# Designing a minibinder against the quinol monooxygenase YgiN

The target was YgiN, a bacterial quinol monooxygenase.

Target sequence: MATQPRCTLTATLHARPEKRDELIKLLESFVPRSREEAGCLEYHFHVSDEDPNVFYFYENWTDRAALDVHLKLPYQTEWFAKHDEFLTRKAELQFFTMLSDYDK

The site was mostly helical, with strand and loop residues alongside, and mixed hydrophobic side chains with charged ones. The binder was a 93-residue minibinder that faced it mainly with β-strands. All structures and binding outcomes described here were computed, not measured.

Starting design: RNVEIVSVSIEYYKGGGIYMVIPKIVLRAGDKDVVVKLAKVKVRDENGEVVEATAFEPVTIKAGSEAEVFVGVIPDKEDIKYTVTVDESILNQ

This is the structural model for those sequences.
Amino acid sequence: MATQPRCTLTATLHARPEKRDELIKLLESFVPRSREEAGCLEYHFHVSDEDPNVFYFYENWTDRAALDVHLKLPYQTEWFAKHDEFLTRKAELQFFTMLSDYDK
Amino acid sequence: RNVEIVSVSIEYYKGGGIYMVIPKIVLRAGDKDVVVKLAKVKVRDENGEVVEATAFEPVTIKAGSEAEVFVGVIPDKEDIKYTVTVDESILNQ
Repeated sequence: MATQPRCTLTATLHARPEKRDELIKLLESFVPRSREEAGCLEYHFHVSDEDPNVFYFYENWTDRAALDVHLKLPYQTEWFAKHDEFLTRKAELQFFTMLSDYDK
Repeated sequence: RNVEIVSVSIEYYKGGGIYMVIPKIVLRAGDKDVVVKLAKVKVRDENGEVVEATAFEPVTIKAGSEAEVFVGVIPDKEDIKYTVTVDESILNQ
């Protein structure tokens, strides 16, 4: 059985302080929405313990194709289009191939 | 027709190893609420090569109001200007 490897996306977001509370509400709404997607294995939203304006997403997807579908959905693309309104700098996205077994 | 296209523009995102072309469609409802069930666009590069994209997320527009609809495209080529055409079918929702 040939399948694409599972993948992880991490995102670090530096919120404009005056937009912080609005951003939290927006990004919190993404969690249940993204978890409904068939290819979503995990989707977790975090705030930094060191800086209350820094946020972090940890996401696991069945494969890169599923992640690409997620990134092209309207609510995600609207978010990408609005980054400058909420963030002080570009989001820091990193893509990883999962080398270990997921279900253990 | 109870919905019209007010404007069509293209936004771009480049960061974190992703490049995305994001058509933005502004729609206005007339005298009645309307539900737009999908938005279909054609995005063309400098050579006229077409990438089609469809967004299947319904948006409800209250009578007399506007809404923004975004369609995400991950193209093969970066750092070029694309043009966008909205499929008329969006107007028959």

Initially, binder Y13, I18, M20 and I22 together covered target L71, T77, F80, A81, H83 and L93. Binder F70 lay across target T77, E78, A81 and K82. Binder A55 and E57 met target P74, with E57 also forming a salt bridge to target R33, and binder I74 rested against target K72. Each variant changed the binder and was compared with the working design, the best one so far.

## M20->V and E57->N

With M20->V and E57->N, predicted affinity decreased. Binder M20, on strand 2, had touched target L71, T77 and F80, while loop residue E57 had paired with target R33. Valine has less reach and asparagine no charge, so either could have contributed, but the variant could not be placed reliably on the target.

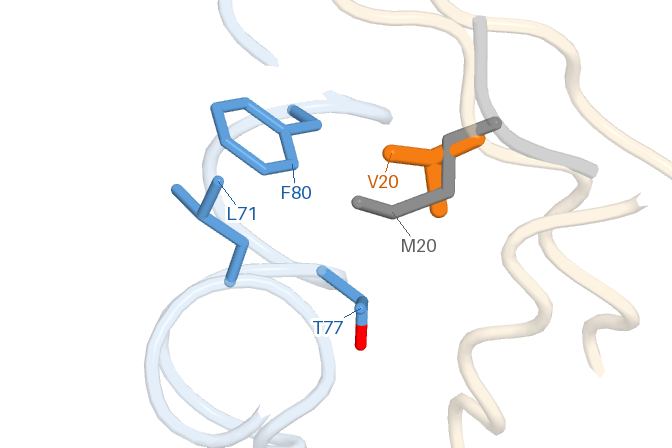
M20->V is shown with the old side chain gray, the new one orange, and target L71, T77 and F80 blue. The close-ups each come from a single predicted structure, whose polar contacts are dashed; the text follows the consensus of the predictions, so the two can differ.

## Y13->I and G16->D

The variant carrying Y13->I and G16->D greatly underperformed in silico and gave no dependable complex. On binder strand 1, Y13 had leaned against target F80 and H83, rings that isoleucine may cover less well. Loop residue G16 had only grazed target L93 and F95, unpromising neighbours for a charged aspartate.

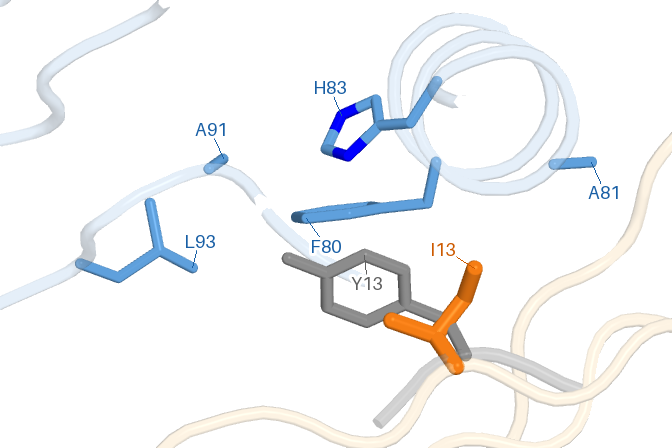
Y13->I is overlaid on the earlier pose beside target F80, H83 and L93.

## Y13->I and I74->T

Combining Y13->I with I74->T was predicted to destabilize the complex severely. Besides removing the ring, it put a smaller, more polar residue in the binder loop that had met target K72. The new contacts were uncertain. Two poor results now cast suspicion on Y13->I, although neither isolated it.

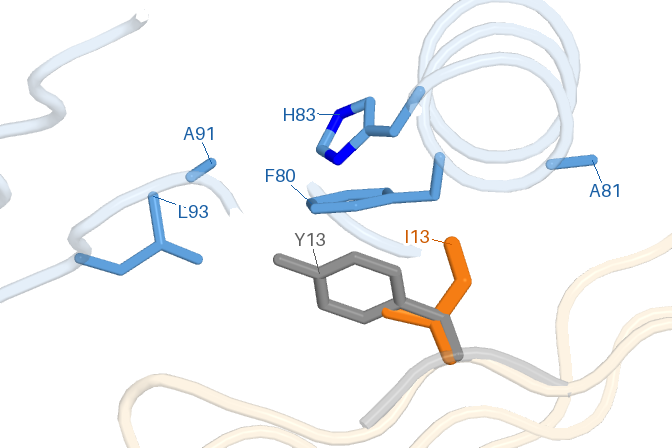
Y13->I appears on the earlier pose among target F80, A81, H83, A91 and L93.

## M20->Y and E57->R

Predicted affinity fell sharply with M20->Y and E57->R. A rigid tyrosine may have fitted poorly where flexible methionine had lain against target L71, T77 and F80, and arginine would have brought a like charge toward target R33. No trustworthy structure was available to check either idea.

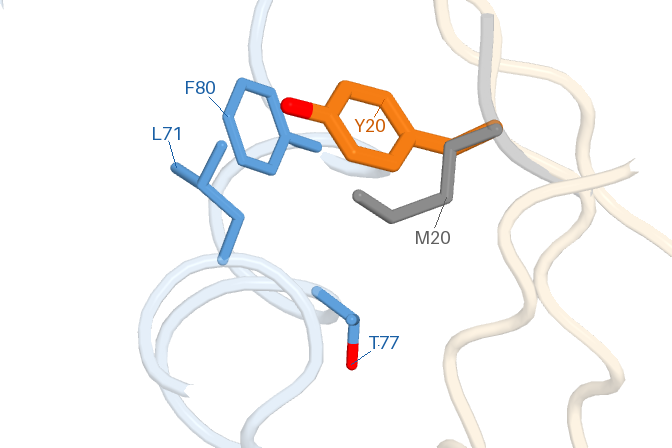
M20->Y is superimposed on the earlier pose with target L71, T77 and F80.

## F70->I and I74->V

The pair F70->I and I74->V underperformed in silico, leaving the binding geometry unresolved. Binder F70, on strand 7, had spanned target T77, E78, A81 and K82, and binder I74 had reached target K72. Both replacements were hydrophobic but smaller, suggesting that less surface was covered.

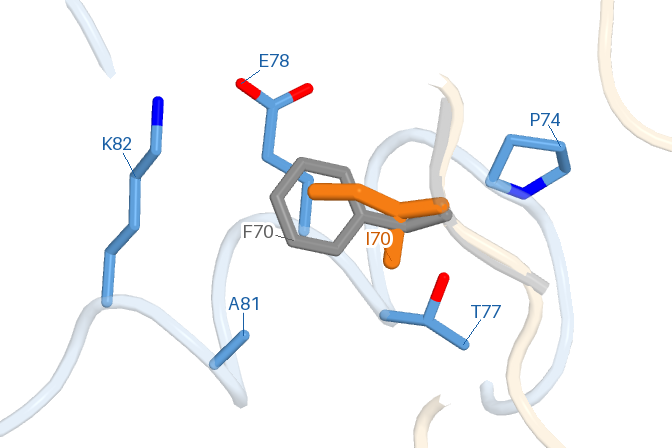
F70->I is laid onto the earlier pose near target T77, E78, A81 and K82.

## E11->V and G17->L

With E11->V and G17->L, predicted affinity increased. On binder strand 1, E11 had scarcely reached target A81, whereas valine settled against it, a nonpolar match for alanine's methyl group. Loop residue G17 had lacked a steady partner; leucine contacted target F95 and made a backbone hydrogen bond to target R64.

Elsewhere, binder Y13 gained contact with target L93, and binder E68 formed a salt bridge with target K82. Broader hydrophobic coverage plausibly helped, though the credit could not be divided. Both changes entered the working design.

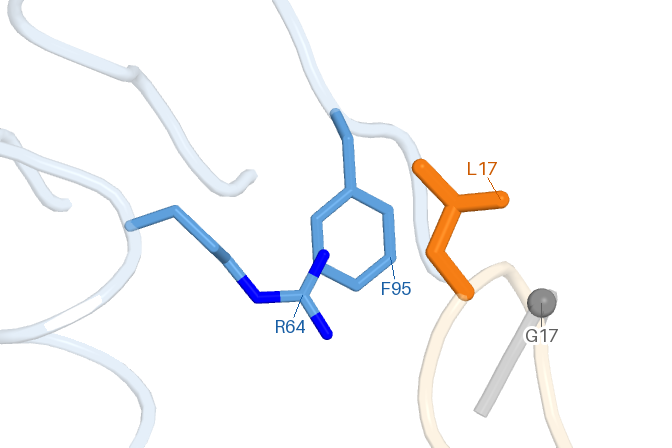
G17->L is shown with target R64 and F95.

## I22->V and E57->K

Together, I22->V and E57->K were predicted to destabilize the complex strongly. Binder I22, on strand 2, had nestled against target T77, F80 and A81. Binder E57 had engaged target R33, P74 and the backbone of Y75. Shortening the first and reversing the second's charge may have disturbed both areas, but no reliable arrangement emerged.

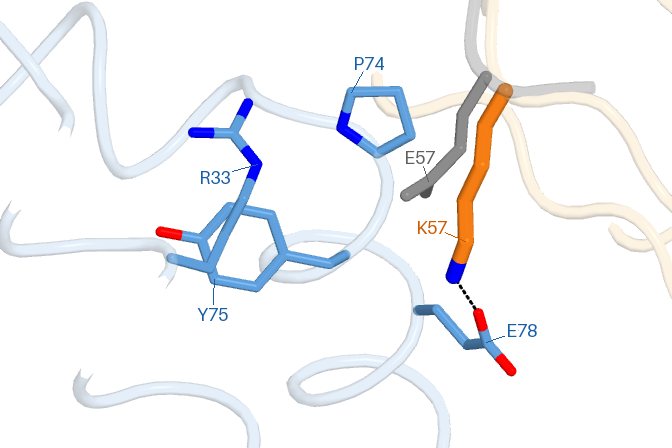
E57->K is drawn beside target R33, P74, Y75 and E78.

## Y13->L and I18->K

A large decrease in predicted affinity followed Y13->L and I18->K. Binder Y13 had touched target F80, H83 and L93, and binder I18, on strand 2, target L71, F80 and F95. Placement of the variant was uncertain, but losing a ring and burying a charge among these residues could both have been costly.

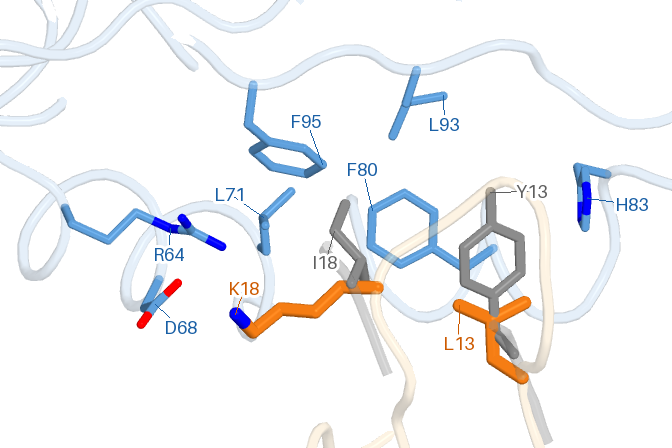
I18->K and Y13->L appear with target L71, F80, H83, L93 and F95.

## M20->Q and E57->W

The variant with M20->Q and E57->W underperformed in silico. In the working design, binder M20 had touched target L71 and K72. Glutamine instead hydrogen-bonded to target T77 and the L71 backbone, and met F80. Tryptophan kept target P74 but gave up the R33 salt bridge and the Y75 backbone bond.

Binder Y13, L17 and I74 also lost their respective links to target L93, R64 and D68. The new hydrogen bonds apparently did not compensate, perhaps because polar groups must shed water to form them.

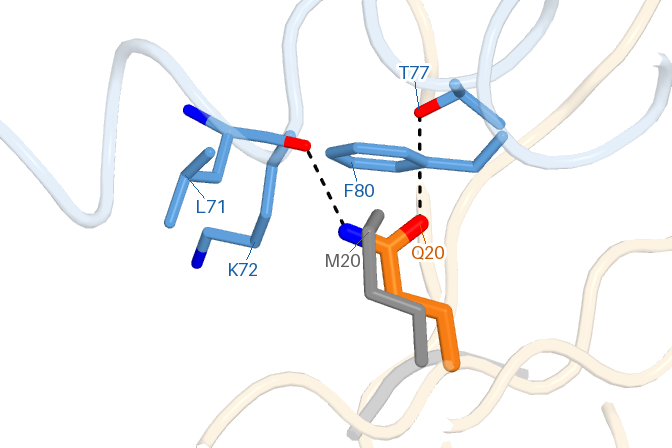
M20->Q is shown among target L71, K72, T77 and F80.

## A55->V and F70->N

Predicted affinity dropped steeply with A55->V and F70->N. Binder F70 had covered target E78, A81 and K82, but the small, polar asparagine retained only E78. On strand 5, A55 had brushed target P74; valine found no steady partner, and binder F56 met that proline instead.

The links from binder L17, E68 and I74 to target R64, K82 and D68, respectively, also disappeared. Losing the broad ring, adding bulk at position 55, or both may have shifted the interface.

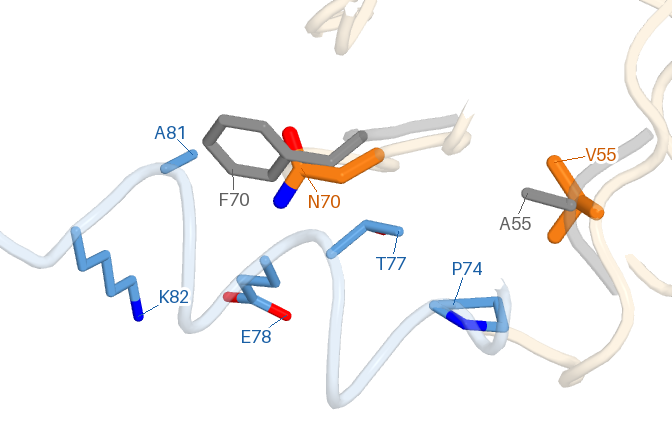
F70->N and A55->V are drawn with target P74, T77, E78, A81 and K82.

## G16->M and I22->W

Introducing G16->M and I22->W was predicted to destabilize the complex greatly. Both added bulk, methionine in the loop near target L93 and F95, and tryptophan where isoleucine had fitted against target T77, F80 and A81. Crowding was a plausible cause, though no credible bound model confirmed it.

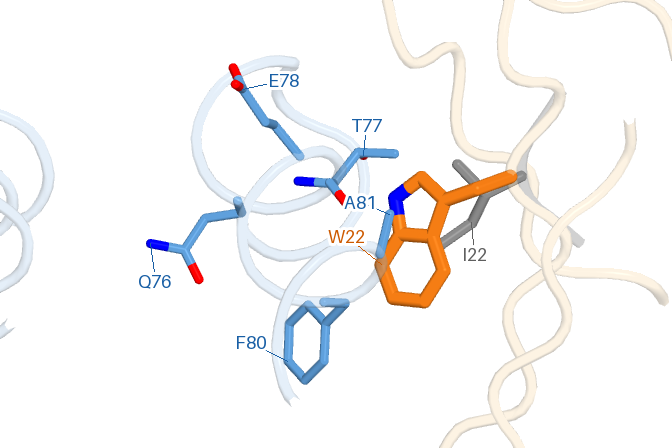
I22->W is overlaid on the earlier pose near target T77, F80 and A81.

## M20->N and V71->Y

In silico, M20->N with V71->Y underperformed by a wide margin. Asparagine is shorter and more polar than the methionine that had met target L71 and K72. Binder V71, on strand 7, had only skimmed target T77, and tyrosine may have lacked room there. The variant's own contacts remained unclear.

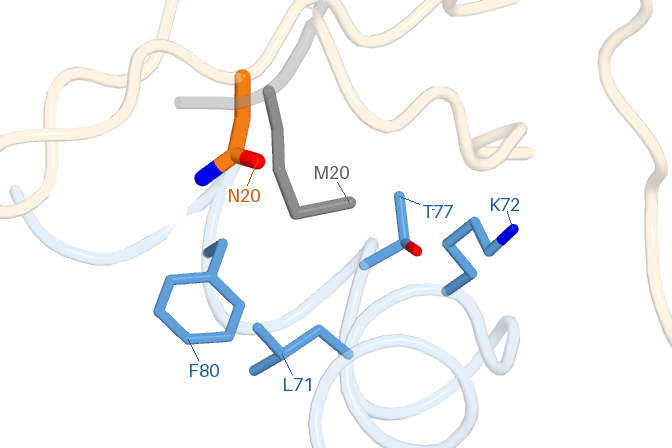
M20->N is placed on the earlier pose with target L71, K72, T77 and F80.

## G15->Q and I22->V

The changes G15->Q and I22->V lowered predicted affinity substantially, with no dependable binding mode. Binder G15, on strand 1, had lightly touched target K90, L93 and F95. Glycine permits backbone shapes that glutamine disfavours, while valine at 22 may have thinned the contact with target T77, F80 and A81.

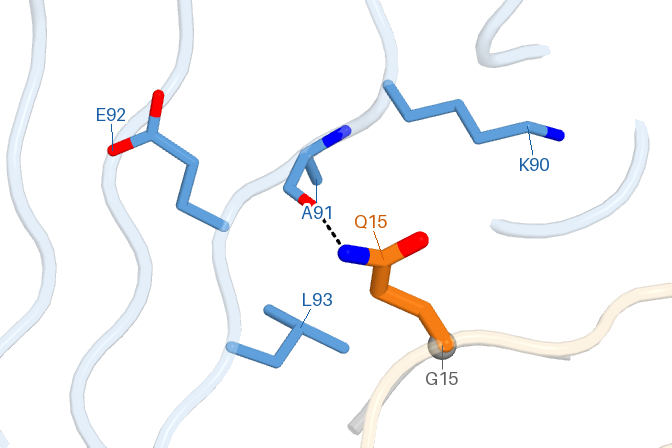
G15->Q appears beside target K90, A91, E92 and L93.

## E57->Y and I74->Y

With E57->Y and I74->Y, predicted affinity was essentially unchanged. Binder Y57 kept target P74 but lost the bonds to R33 and Y75, while binder Y74 kept target K72 but not D68. Binder L17 lost its hydrogen bond to target R64, and binder M20 left target L71.

These losses did not explain the even result, which suggested that none of those contacts was indispensable. The working design stayed as it was.

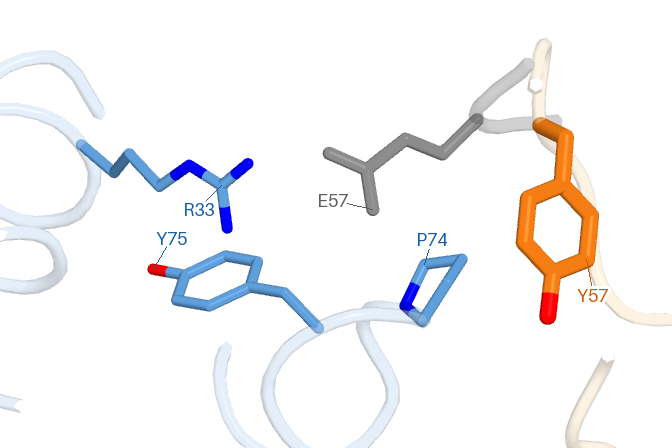
E57->Y is shown with target R33, P74 and Y75.

## K14->Q and F70->I

Pairing K14->Q with F70->I was predicted to destabilize the complex. On binder strand 1, glutamine preserved lysine's backbone hydrogen bond to target K90. Isoleucine at 70 held target A81 but no longer reached E78 or K82, again suggesting that the ring's breadth mattered.

Binder F56 and E57 gained contacts with target P74 and E78, respectively, while binder V11, Y13 and L17 lost theirs with target A81, L93 and R64.

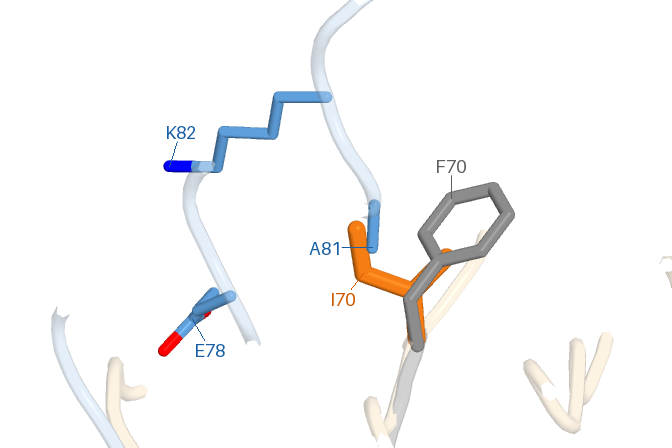
F70->I is shown near target E78, A81 and K82, with the old binder laid onto the new pose.

## L17->Y and M20->Q

The variant bearing L17->Y and M20->Q underperformed heavily in silico and could not be positioned with confidence. Binder L17 had engaged target F95 and R64, and binder M20 target L71 and K72. A larger ring in the loop and a polar amide on the strand may each have fitted less well.

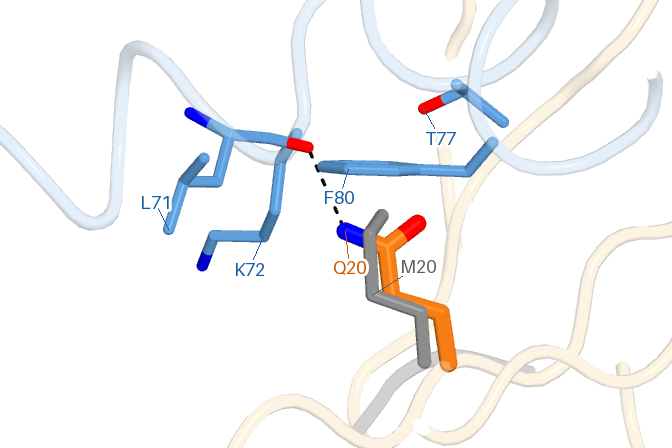
M20->Q is drawn beside target L71, K72, T77 and F80.

## L17->G and I22->V

Predicted affinity decreased greatly with L17->G and I22->V. Restoring glycine removed the side chain that had met target F95, and valine shortened the one facing target T77, F80 and A81. The resulting geometry was uncertain. Every variant containing I22->V had fared far worse, though always alongside another change.

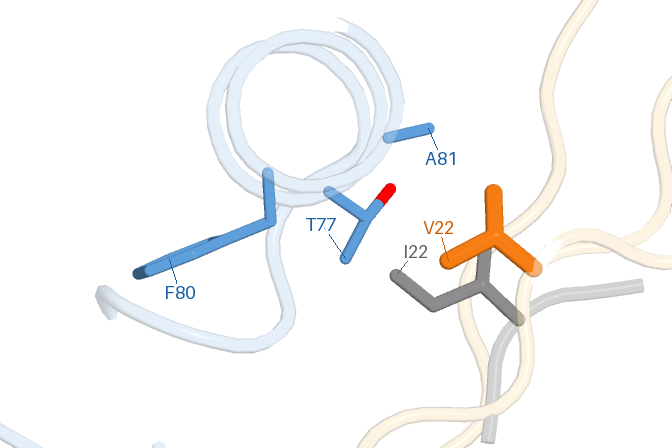
I22->V appears with target T77, F80 and A81.

## K14->E and L38->F

The variant with K14->E and L38->F outperformed the working design in silico. Binder position 14 kept its backbone hydrogen bond to target K90, and loop position 38 had no steady target contact before or after, so the contacts did not explain the gain. Glutamate might have suited the positive charge of target K90, or phenylalanine might have steadied the binder's fold. Both changes were carried forward.

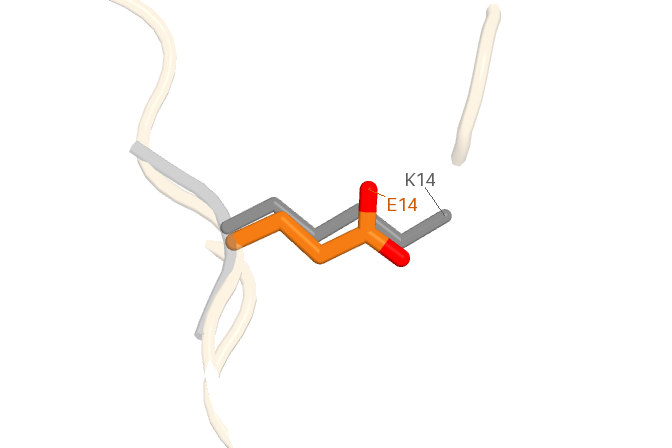
K14->E is shown with no target residue near enough to be drawn.

## The design with E11->V, K14->E, G17->L and L38->F

The best design overall combined these four changes. It far outperformed the starting design in silico, and its interface was predicted with confidence.

Final design: RNVEIVSVSIVYYEGGLIYMVIPKIVLRAGDKDVVVKFAKVKVRDENGEVVEATAFEPVTIKAGSEAEVFVGVIPDKEDIKYTVTVDESILNQ

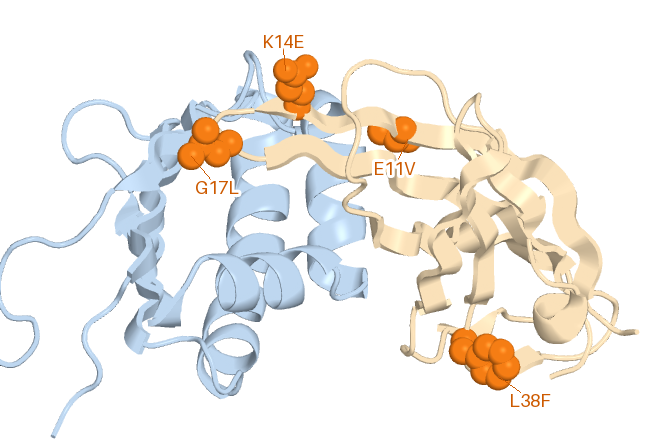
The whole final complex is shown with the target pale blue, the binder pale orange, and side chains that differ from the start as orange spheres.

## What this target wants from a binder

The predictions favored a hydrophobic strand face, with binder I18, M20 and I22 covering target L71, T77, F80, A81 and F95. They also favored aromatic rings at binder 13, against target F80, H83 and L93, and at binder 70, across target E78, A81 and K82. Binder V11 and L17 jointly extended the nonpolar contact at target A81 and F95.

Among polar contacts, the best model linked the backbone of binder E14 to target K90, and paired binder E68 with target K82 despite the nearby like charge of target E78. The salt bridge from binder E57 to target R33 appeared replaceable, at least with tyrosines at binder 57 and 74.

Because changes came in pairs, each positional preference remained an inference. Overall, the predictions argued against removing the rings at binder 13 and 70, placing charged or polar residues at 18 and 20, shrinking or enlarging the side chains at 20 and 22, and replacing the glycines at 15 and 16.